Biochemist: The target is an L-threonylcarbamoyladenylate synthase from Bacteroidota, possibly one domain of it: MKEQLDKALDILRSGGVILHRPDTIWGLSCDATSPEAVQKIDAIKARETGKSYIILVDSDAMMERYVEAVPEVAYDLIDAAVDPLTIIYPHGKGLASGVCAEDGSIGIRIVQDPLTRQLVQRLKHPIISTSANISGQGSPQHLDEIASSIKESVEGIIERNDRPAQSKASAIIKLALNGEVQIIRS

The starting minibinder has 93 residues: QEERLVIRIRVEAALGPGGTALLNEAREYERRIKEIVPGAIVEIEVTDADGREPESEEEREEFRSLRRLIRKVLDYALRRAERHRERLERLRR

Predicted structure:
Amino acid sequence: MKEQLDKALDILRSGGVILHRPDTIWGLSCDATSPEAVQKIDAIKARETGKSYIILVDSDAMMERYVEAVPEVAYDLIDAAVDPLTIIYPHGKGLASGVCAEDGSIGIRIVQDPLTRQLVQRLKHPIISTSANISGQGSPQHLDEIASSIKESVEGIIERNDRPAQSKASAIIKLALNGEVQIIRS
Amino acid sequence: QEERLVIRIRVEAALGPGGTALLNEAREYERRIKEIVPGAIVEIEVTDADGREPESEEEREEFRSLRRLIRKVLDYALRRAERHRERLERLRR
Repeated sequence: MKEQLDKALDILRSGGVILHRPDTIWGLSCDATSPEAVQKIDAIKARETGKSYIILVDSDAMMERYVEAVPEVAYDLIDAAVDPLTIIYPHGKGLASGVCAEDGSIGIRIVQDPLTRQLVQRLKHPIISTSANISGQGSPQHLDEIASSIKESVEGIIERNDRPAQSKASAIIKLALNGEVQIIRS
Repeated sequence: QEERLVIRIRVEAALGPGGTALLNEAREYERRIKEIVPGAIVEIEVTDADGREPESEEEREEFRSLRRLIRKVLDYALRRAERHRERLERLRR
């Protein structure tokens, strides 16, 4: 495990892309503050317009560094969450171009998985997390479901043997500037 | 000068077996908020996206977790109403 974490960290620090499984499904990740790395993920995903990527942070303290103003309700939701939760905040900051949505919003998840959290802690930057699929395909739950083109495009594949492969999609809650709340699942 | 309280909550998700009860709760929260601040604009819309039954105990737990989060948002809306009423009372002094 330590060797896999060190491998992943070296790749992320170098502006590379990894394929790994955080506390949700298999995903592609890069340093969200690296323009070069974000461009690589854009190329792999053939990205759809208008939506933000989701970034992973290790704590609410790290989240606060990348959001202009945190709505108070966000802390209640973070405290109550048992399953993975993504909150879309109205205005992101300090991120590479293309990470936030066109309206400036940013999806952020505080990682619950200890291995992924340690990776983010050691990197000291948020990482992008996006599904490891090509447009129009389902979200992969197992490494062998991931297209070979994706596996060949990444700088590293970070394998885990510490848990069975189980997928949980994140719940998504959007918080708007005007205090509106939208709850979306899947 | 006083700001009008606006509360808008939109839920569009598969809610599982407890979805009907949550819909009824949301309507009760709306009534309570309007009692606290009669002039508030309150729009709480809860839509159970497909009404399906959970296929596993894990999925059942996921529905419960989502409904718990929705209740936290509803509770926060009540607190916003209470704080708004207190603000209005201070302005009248």

Where do they meet?

Structural biologist: The binder's first strand pairs with the target's strand at Val181 and Ile183, near its Glu180 and Arg185. The binder's second helix covers the target's hydrophobic Leu77, Ala80 and Ile173, bordered by its acidic Glu72, Asp76 and Asp83. All the structures are models, and their effects on binding are computed, not measured.

Biochemist: The first trial makes R8F, A13W, L69G and Y76M. On the strand, Arg8 forms a salt bridge with target Glu180 and Ala13 touches target Arg185. On the helix, Leu69 covers target Leu77, Ala80 and Ile173, and Tyr76 meets target Glu72 and Val73. Does this enhance binding?

Structural biologist: No, predicted binding falls sharply, and no reliable pose emerges. Glycine probably leaves the hydrophobic patch uncovered and loosens the helix, though the other changes may contribute.

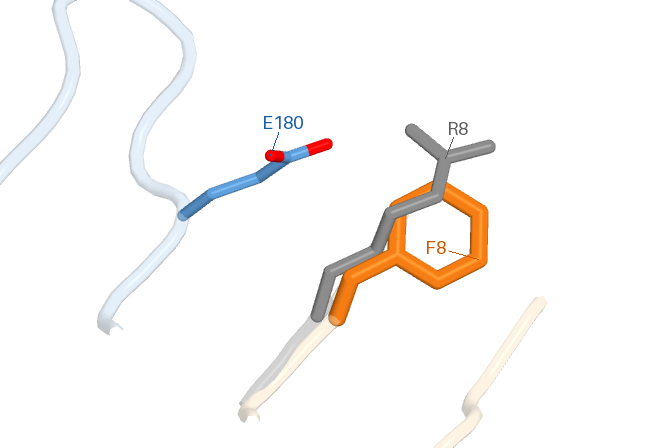
R8F beside target Glu180, with the variant laid onto the earlier pose, the old side chain gray, the new one orange and target residues blue. Here and below, any dashes link polar atoms that lie close in one sampled model; some don't hold up in repeat predictions, and the text doesn't count them.

Biochemist: Next come I9V, E62R, I70V and Y76F. Ile9 grazes target Val181, Glu62 meets target Lys168 and pairs with Arg185, Ile70 rests on target Ile183, and Tyr76 is as before. How would you characterise the outcome?

Structural biologist: Impaired binding, as modelled. Val9, Val70 and Phe76 keep their contacts, but Arg62 loses both partners, and binder Phe63 and Leu66 leave target Arg185. Reversing a charge beside two basic residues is the likeliest cause.

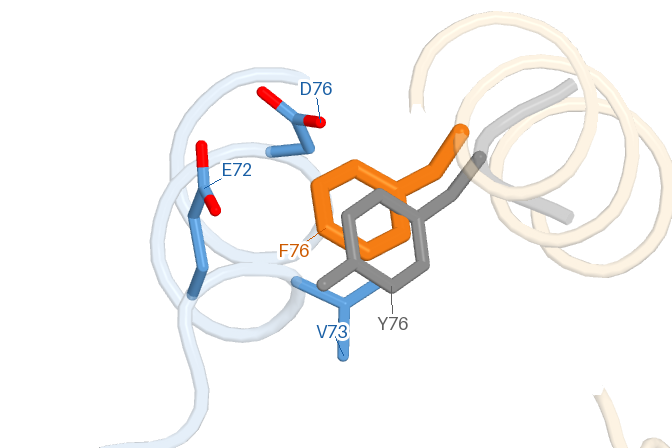
Y76F with target Glu72, Val73 and Asp76.

Biochemist: In the helix, binder Lys72 touches target Ala80, and binder Val73 sits against target Leu77, Val181 and Ile183. Do K72D and V73M leave binding intact?

Structural biologist: No, they are predicted to impair it severely, leaving no trustworthy pose. Aspartate may repel target Asp76, and methionine may crowd the valine's space.

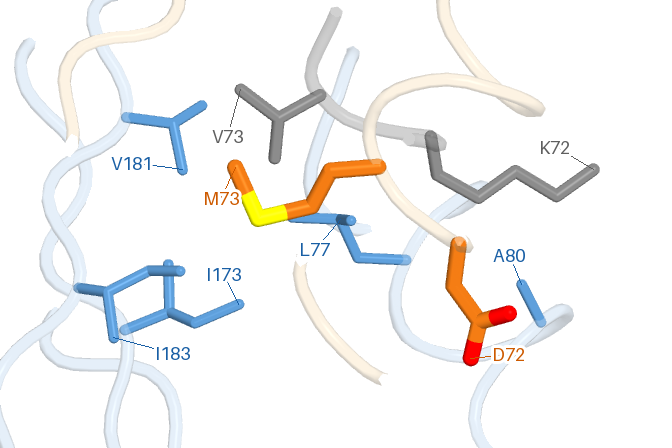
V73M and K72D with target Leu77, Ala80, Ile173, Val181 and Ile183.

Biochemist: Now R8H, I9F, A14D and R79K. Arg8 and Arg79 pair with target Glu180 and Asp76, while Ile9 and the loop's Ala14 skim target Val181 and Arg185. Good idea or bad?

Structural biologist: Bad, by the prediction; binding drops. Phe9 gains packing against target Val181 and Ile183, but both salt bridges vanish, and binder Phe63 and Leu66 leave target Arg185. Those losses probably outweigh the gain.

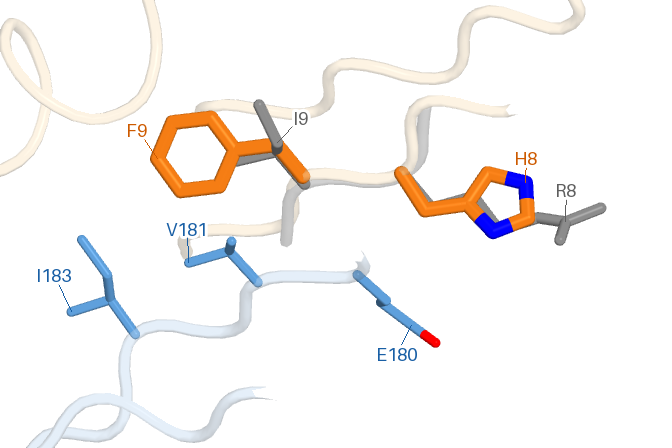
R8H and I9F with target Glu180, Val181 and Ile183.

Biochemist: R8F and R79H replace just those two salt-bridging arginines. Is binding gained or reduced?

Structural biologist: Reduced, in the model. Phe8 retains the packing on target Glu180 and the backbone bond to Val181, but cannot pair charges, and His79 finds no lasting partner. At least one arginine seems to matter.

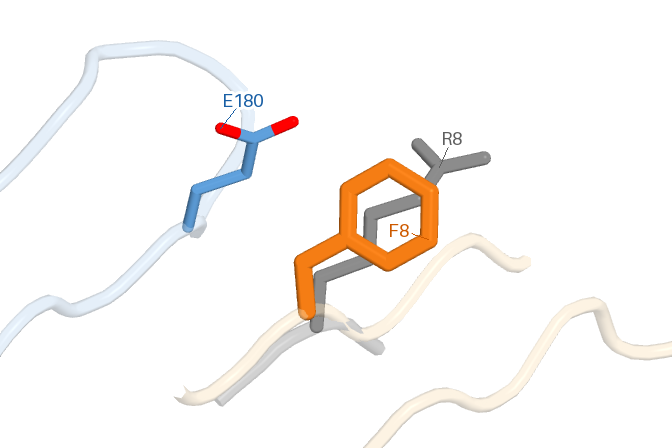
R8F beside target Glu180.

Biochemist: Arg10 makes backbone hydrogen bonds with target Val181 and Ile183, and helix residue Glu61 lies just within reach of target Asp83. Do R10T and E61R enhance binding?

Structural biologist: Yes, predicted binding improves, and this becomes the incumbent. Thr10 keeps the backbone bonds, Arg61 pairs with target Asp83 despite nearby target Lys168, and binder Arg68 now touches target Ala80. Turning repulsion into attraction plausibly helps, as may threonine's preference for strands.

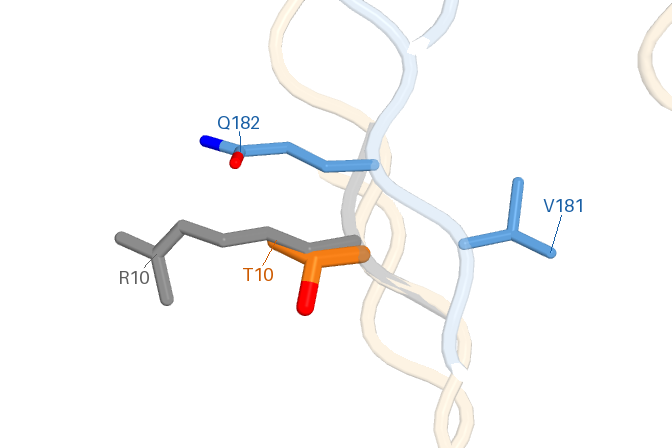
R10T with target Val181 and Gln182.

Biochemist: On that incumbent, consider R8G, S65T, R68W and K72D. Arg8 lies against target Glu180, Ser65 hydrogen-bonds to target Asp83, and Arg68 and Lys72 touch target Ala80. What is the outcome?

Structural biologist: Greatly impaired binding is predicted, with no dependable pose. Glycine may weaken the strand, and aspartate again approaches an acidic surface, but the causes cannot be separated.

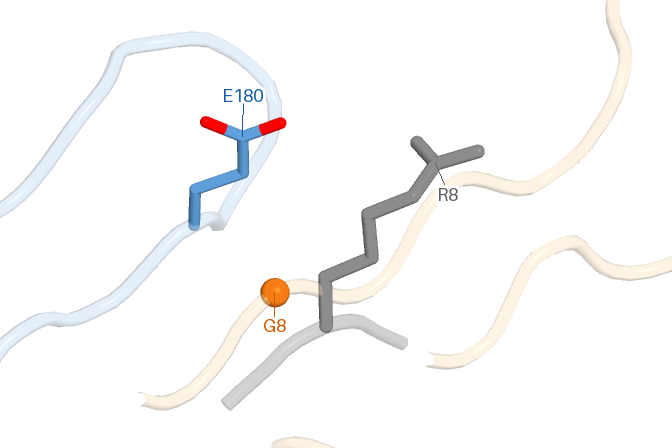
R8G beside target Glu180.

Biochemist: What about R8Q, R61L, Y76E and R83Q? Those binder residues meet target Glu180, Asp83, Glu72 with Val73, and Glu72, respectively. Is binding left intact?

Structural biologist: No, it is expected to suffer badly, and the model settles on no convincing pose. Removing three positive charges and adding a negative one probably suits this acidic site poorly.

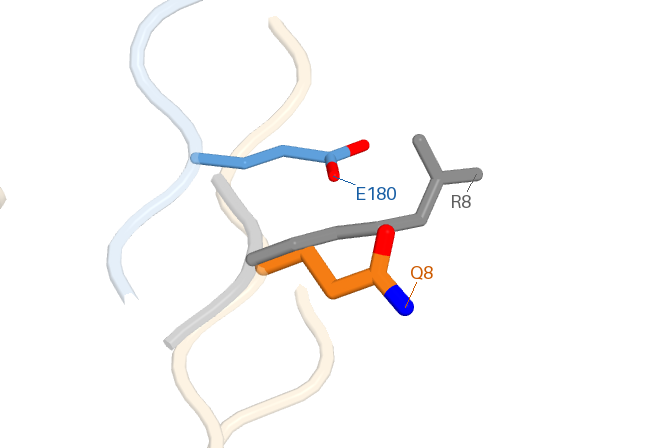
R8Q beside target Glu180, with the variant laid onto the earlier pose.

Biochemist: Ala14 brushes target Arg185, and Lys72 rests on target Ala80. Are A14P and K72A a good idea?

Structural biologist: Yes, predicted affinity rises, and both enter the incumbent. Pro14 packs against target Arg185, although binder Leu66 leaves it, and Ala72 only grazes target Asp76 and Ala80. Binder Glu12 and Arg68 gain contacts with target Gln182 and Val82, respectively. Proline may steady the loop, and the lysine is evidently dispensable here.

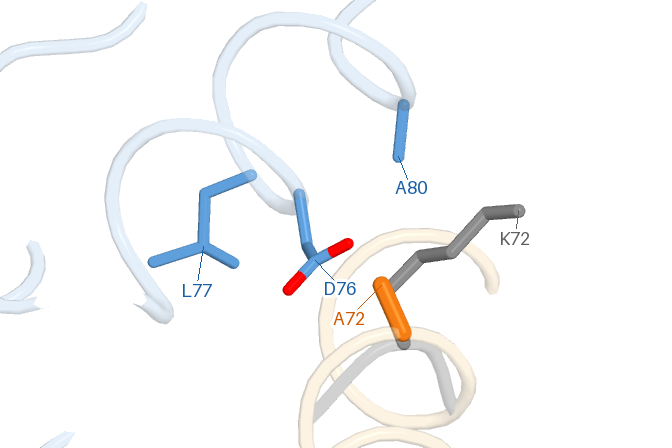
K72A with target Asp76, Leu77 and Ala80.

Biochemist: In the helix, Phe63 now hardly reaches target Arg185, and Glu82 has no regular partner. Is binding gained or reduced with F63Y and E82R?

Structural biologist: Neither; the prediction is about the same, so the incumbent stays. Binder Glu62 picks up target Lys168, but neither new side chain holds a contact, which probably explains the indifference.

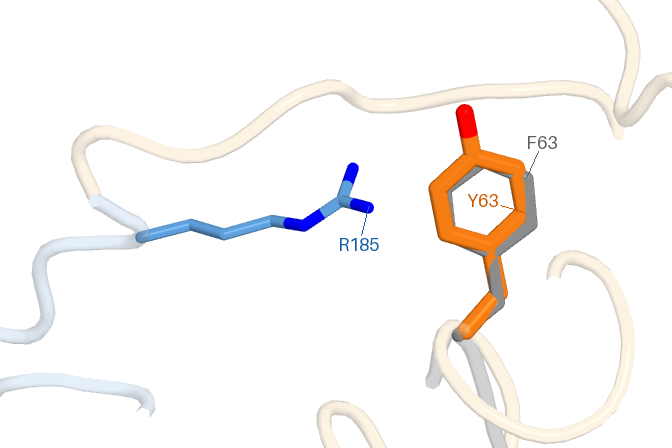
F63Y near target Arg185.

Biochemist: Next are E12R, E58K, V73T and R79E. Glu12 bonds to target Gln182 and the Ile183 backbone, Glu58 skims target Gln166 to Lys168, Val73 meets target Leu77 and Val181, and Arg79 pairs with target Asp76. Do they enhance binding?

Structural biologist: No, they reduce computed binding. Arg12 adds a backbone bond to target Arg185 but loses Gln182, Thr73 loses target Leu77, and Glu79 faces the like charge of target Asp76. That repulsion and a polar group in the hydrophobic patch are plausible causes.

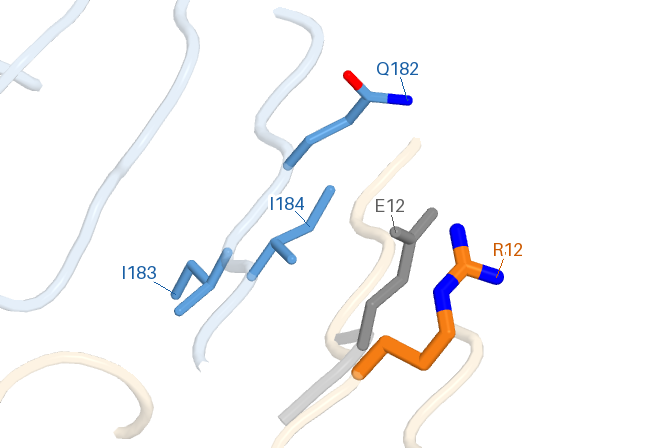
E12R with target Gln182, Ile183 and Ile184.

Biochemist: Glu62 forms a salt bridge with target Arg185, and binder Val73 still meets target Leu77 and Val181. Characterise E62Q with V73M.

Structural biologist: Heavily impaired binding, as predicted. Gln62 trades the bridge for a hydrogen bond to target Lys168. Met73 actually touches more, adding target Ile173 and Ile183, but the binder's strand loses its Gln182 contacts and a backbone bond to Ile183. Methionine may wedge the strands apart, though the lost charge could matter too.

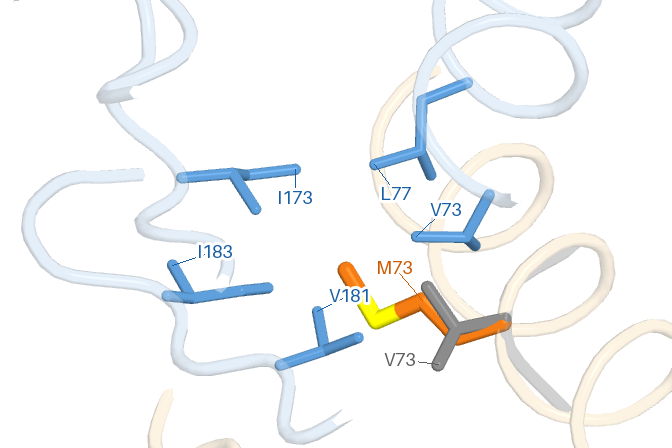
V73M with target Val73, Leu77, Ile173, Val181 and Ile183.

Biochemist: Ala13 lies against target Arg185, which helix residue Glu59 just brushes. Do A13G and E59K leave binding intact?

Structural biologist: Yes, essentially untouched in the model, and neither is kept. Gly13 loses the contact and Lys59 puts a like charge near that arginine, so both positions appear peripheral.

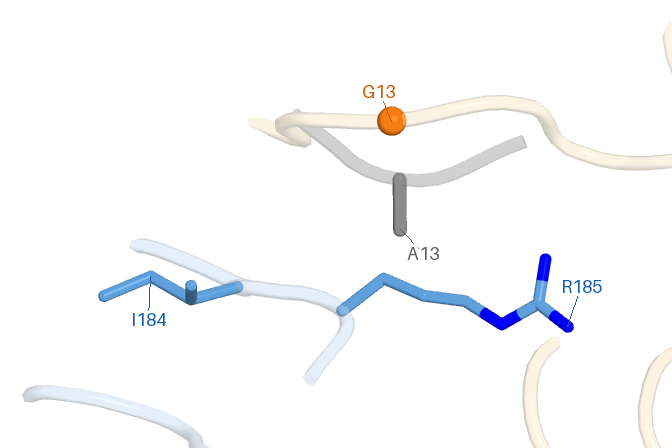
A13G with target Ile184 and Arg185.

Biochemist: Now Q1S, P54K, R67A and I70V. Loop residues Gln1 and Pro54 and helix residue Arg67 have no lasting target contact; Ile70 rests on target Ile183. Good idea or bad?

Structural biologist: Good; predicted affinity rises, and all four are carried forward. Val70 still meets target Ile183, and the other three remain unengaged. Binder Glu12 and Glu62 gain backbone hydrogen bonds with target Arg185, and Ala72 settles against target Asp76, while Glu12 loses target Gln182. The binder may seat more closely, but I70V also appeared in a losing trial, and no single change can take the credit.

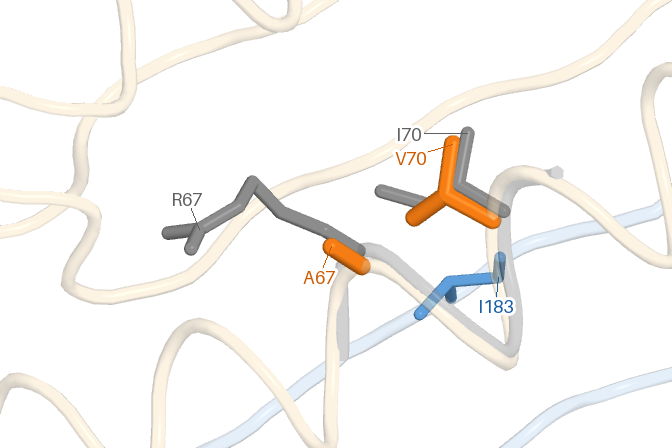
I70V and R67A with target Ile183.

Biochemist: Pro17, in the first helix, and Glu82 make no sustained target contact. Is binding gained or reduced with P17A and E82R?

Structural biologist: Neither; computed binding holds level, and the incumbent stands. Both remain off the interface. Elsewhere, binder Glu58 pairs with target Lys168 and Ala13 leaves target Arg185.

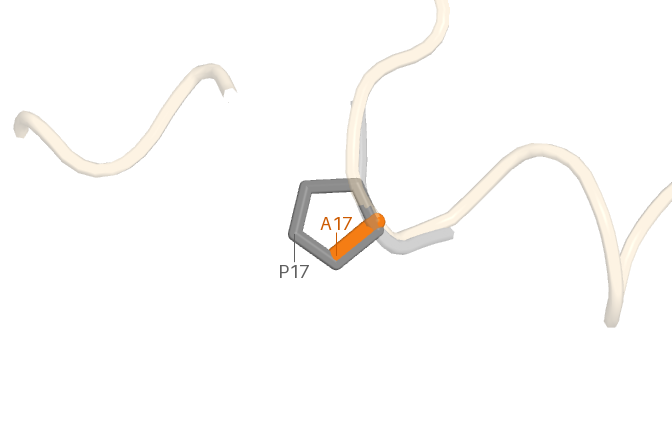
P17A, with no target residue close enough to draw.

Biochemist: Thr47, on the second strand, and loop residue Ala49 also lack target partners. Do T47E and A49L enhance binding?

Structural biologist: No, predicted binding is about the same, presumably because neither replacement engages the target. They are not retained.

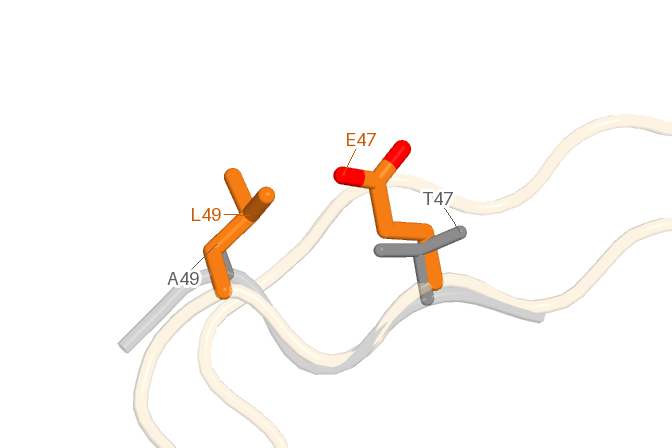
A49L and T47E, with no target residue close enough to draw.

Biochemist: And how would you characterise A49L with E3P, at another loop position without a target contact?

Structural biologist: Essentially unchanged binding in the model, so the incumbent remains. Leu49 grazes target Arg185 while binder Pro14 loses it, apparently a minor rearrangement at the edge.

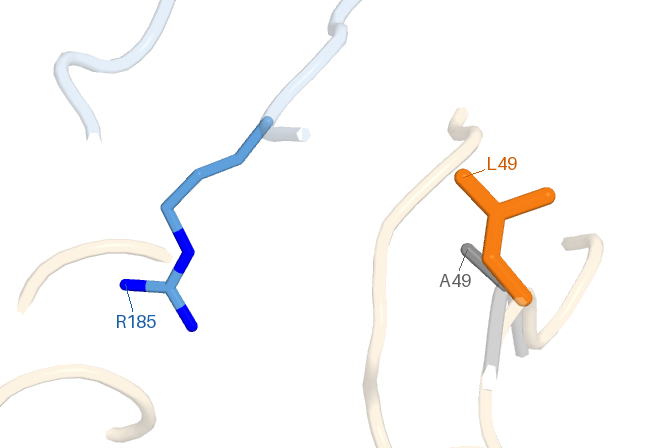
A49L near target Arg185.

Biochemist: Arg61 pairs with target Asp83, and Tyr76 lies against target Glu72 and Val73. Do R61K and Y76K leave binding intact?

Structural biologist: No, the prediction is impaired binding. Lys76 keeps those contacts and adds salt bridges to target Glu72 and Asp76, but Lys61 loses its partner. Arginine's reach or the aromatic ring may be worth more than the new, probably exposed, charge pairs.

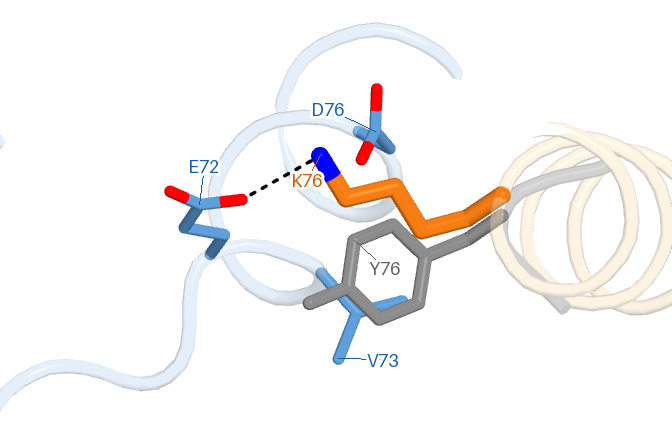
Y76K with target Glu72, Val73 and Asp76.

Biochemist: Which design is best overall?

Structural biologist: The one carrying Q1S, R10T, A14P, P54K, E61R, R67A, I70V and K72A, with a confidently modelled interface and far better predicted binding than the start: SEERLVIRITVEAPLGPGGTALLNEAREYERRIKEIVPGAIVEIEVTDADGREKESEEERREFRSLARLVRAVLDYALRRAERHRERLERLRR

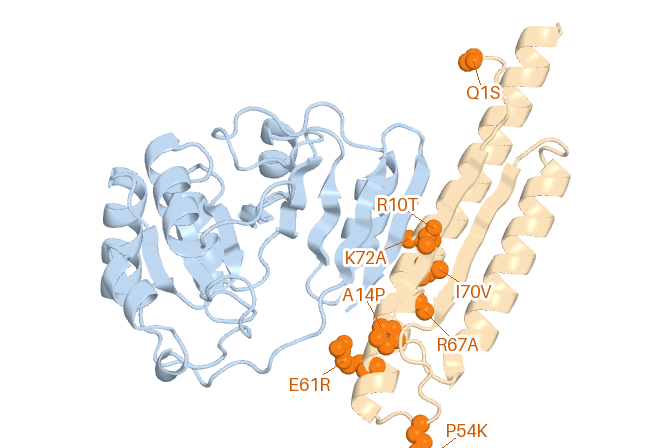
The final complex, with the target pale blue, the binder pale orange and side chains that differ from the start as orange spheres.

Biochemist: So what does this target want?

Structural biologist: The changes came in groups, so individual preferences are inferences. The predictions favor a strand whose residues 8, 10 and 12 make backbone bonds with target Val181, Ile183 and Arg185, with threonine at 10 and proline just beyond at 14. They favor aliphatic side chains on the helix: binder Leu69, Val70 and Val73 over target Leu77, Ala80, Ile173, Val181 and Ile183, flanked by a small Ala72 and an aromatic Tyr76.

Around that core, they favor binder arginines at 8, 61, 79 and 83, facing target Glu180, Asp83, Asp76 and Glu72, respectively, and binder Glu62 near target Arg185. Lysine does not reproduce the salt bridges at 61 or 79. The variants predicted to fare worse argue against acids at binder positions 72, 76 and 79, glycine at 69, and methionine or threonine at 73, and against any added contact that costs the strand pairing.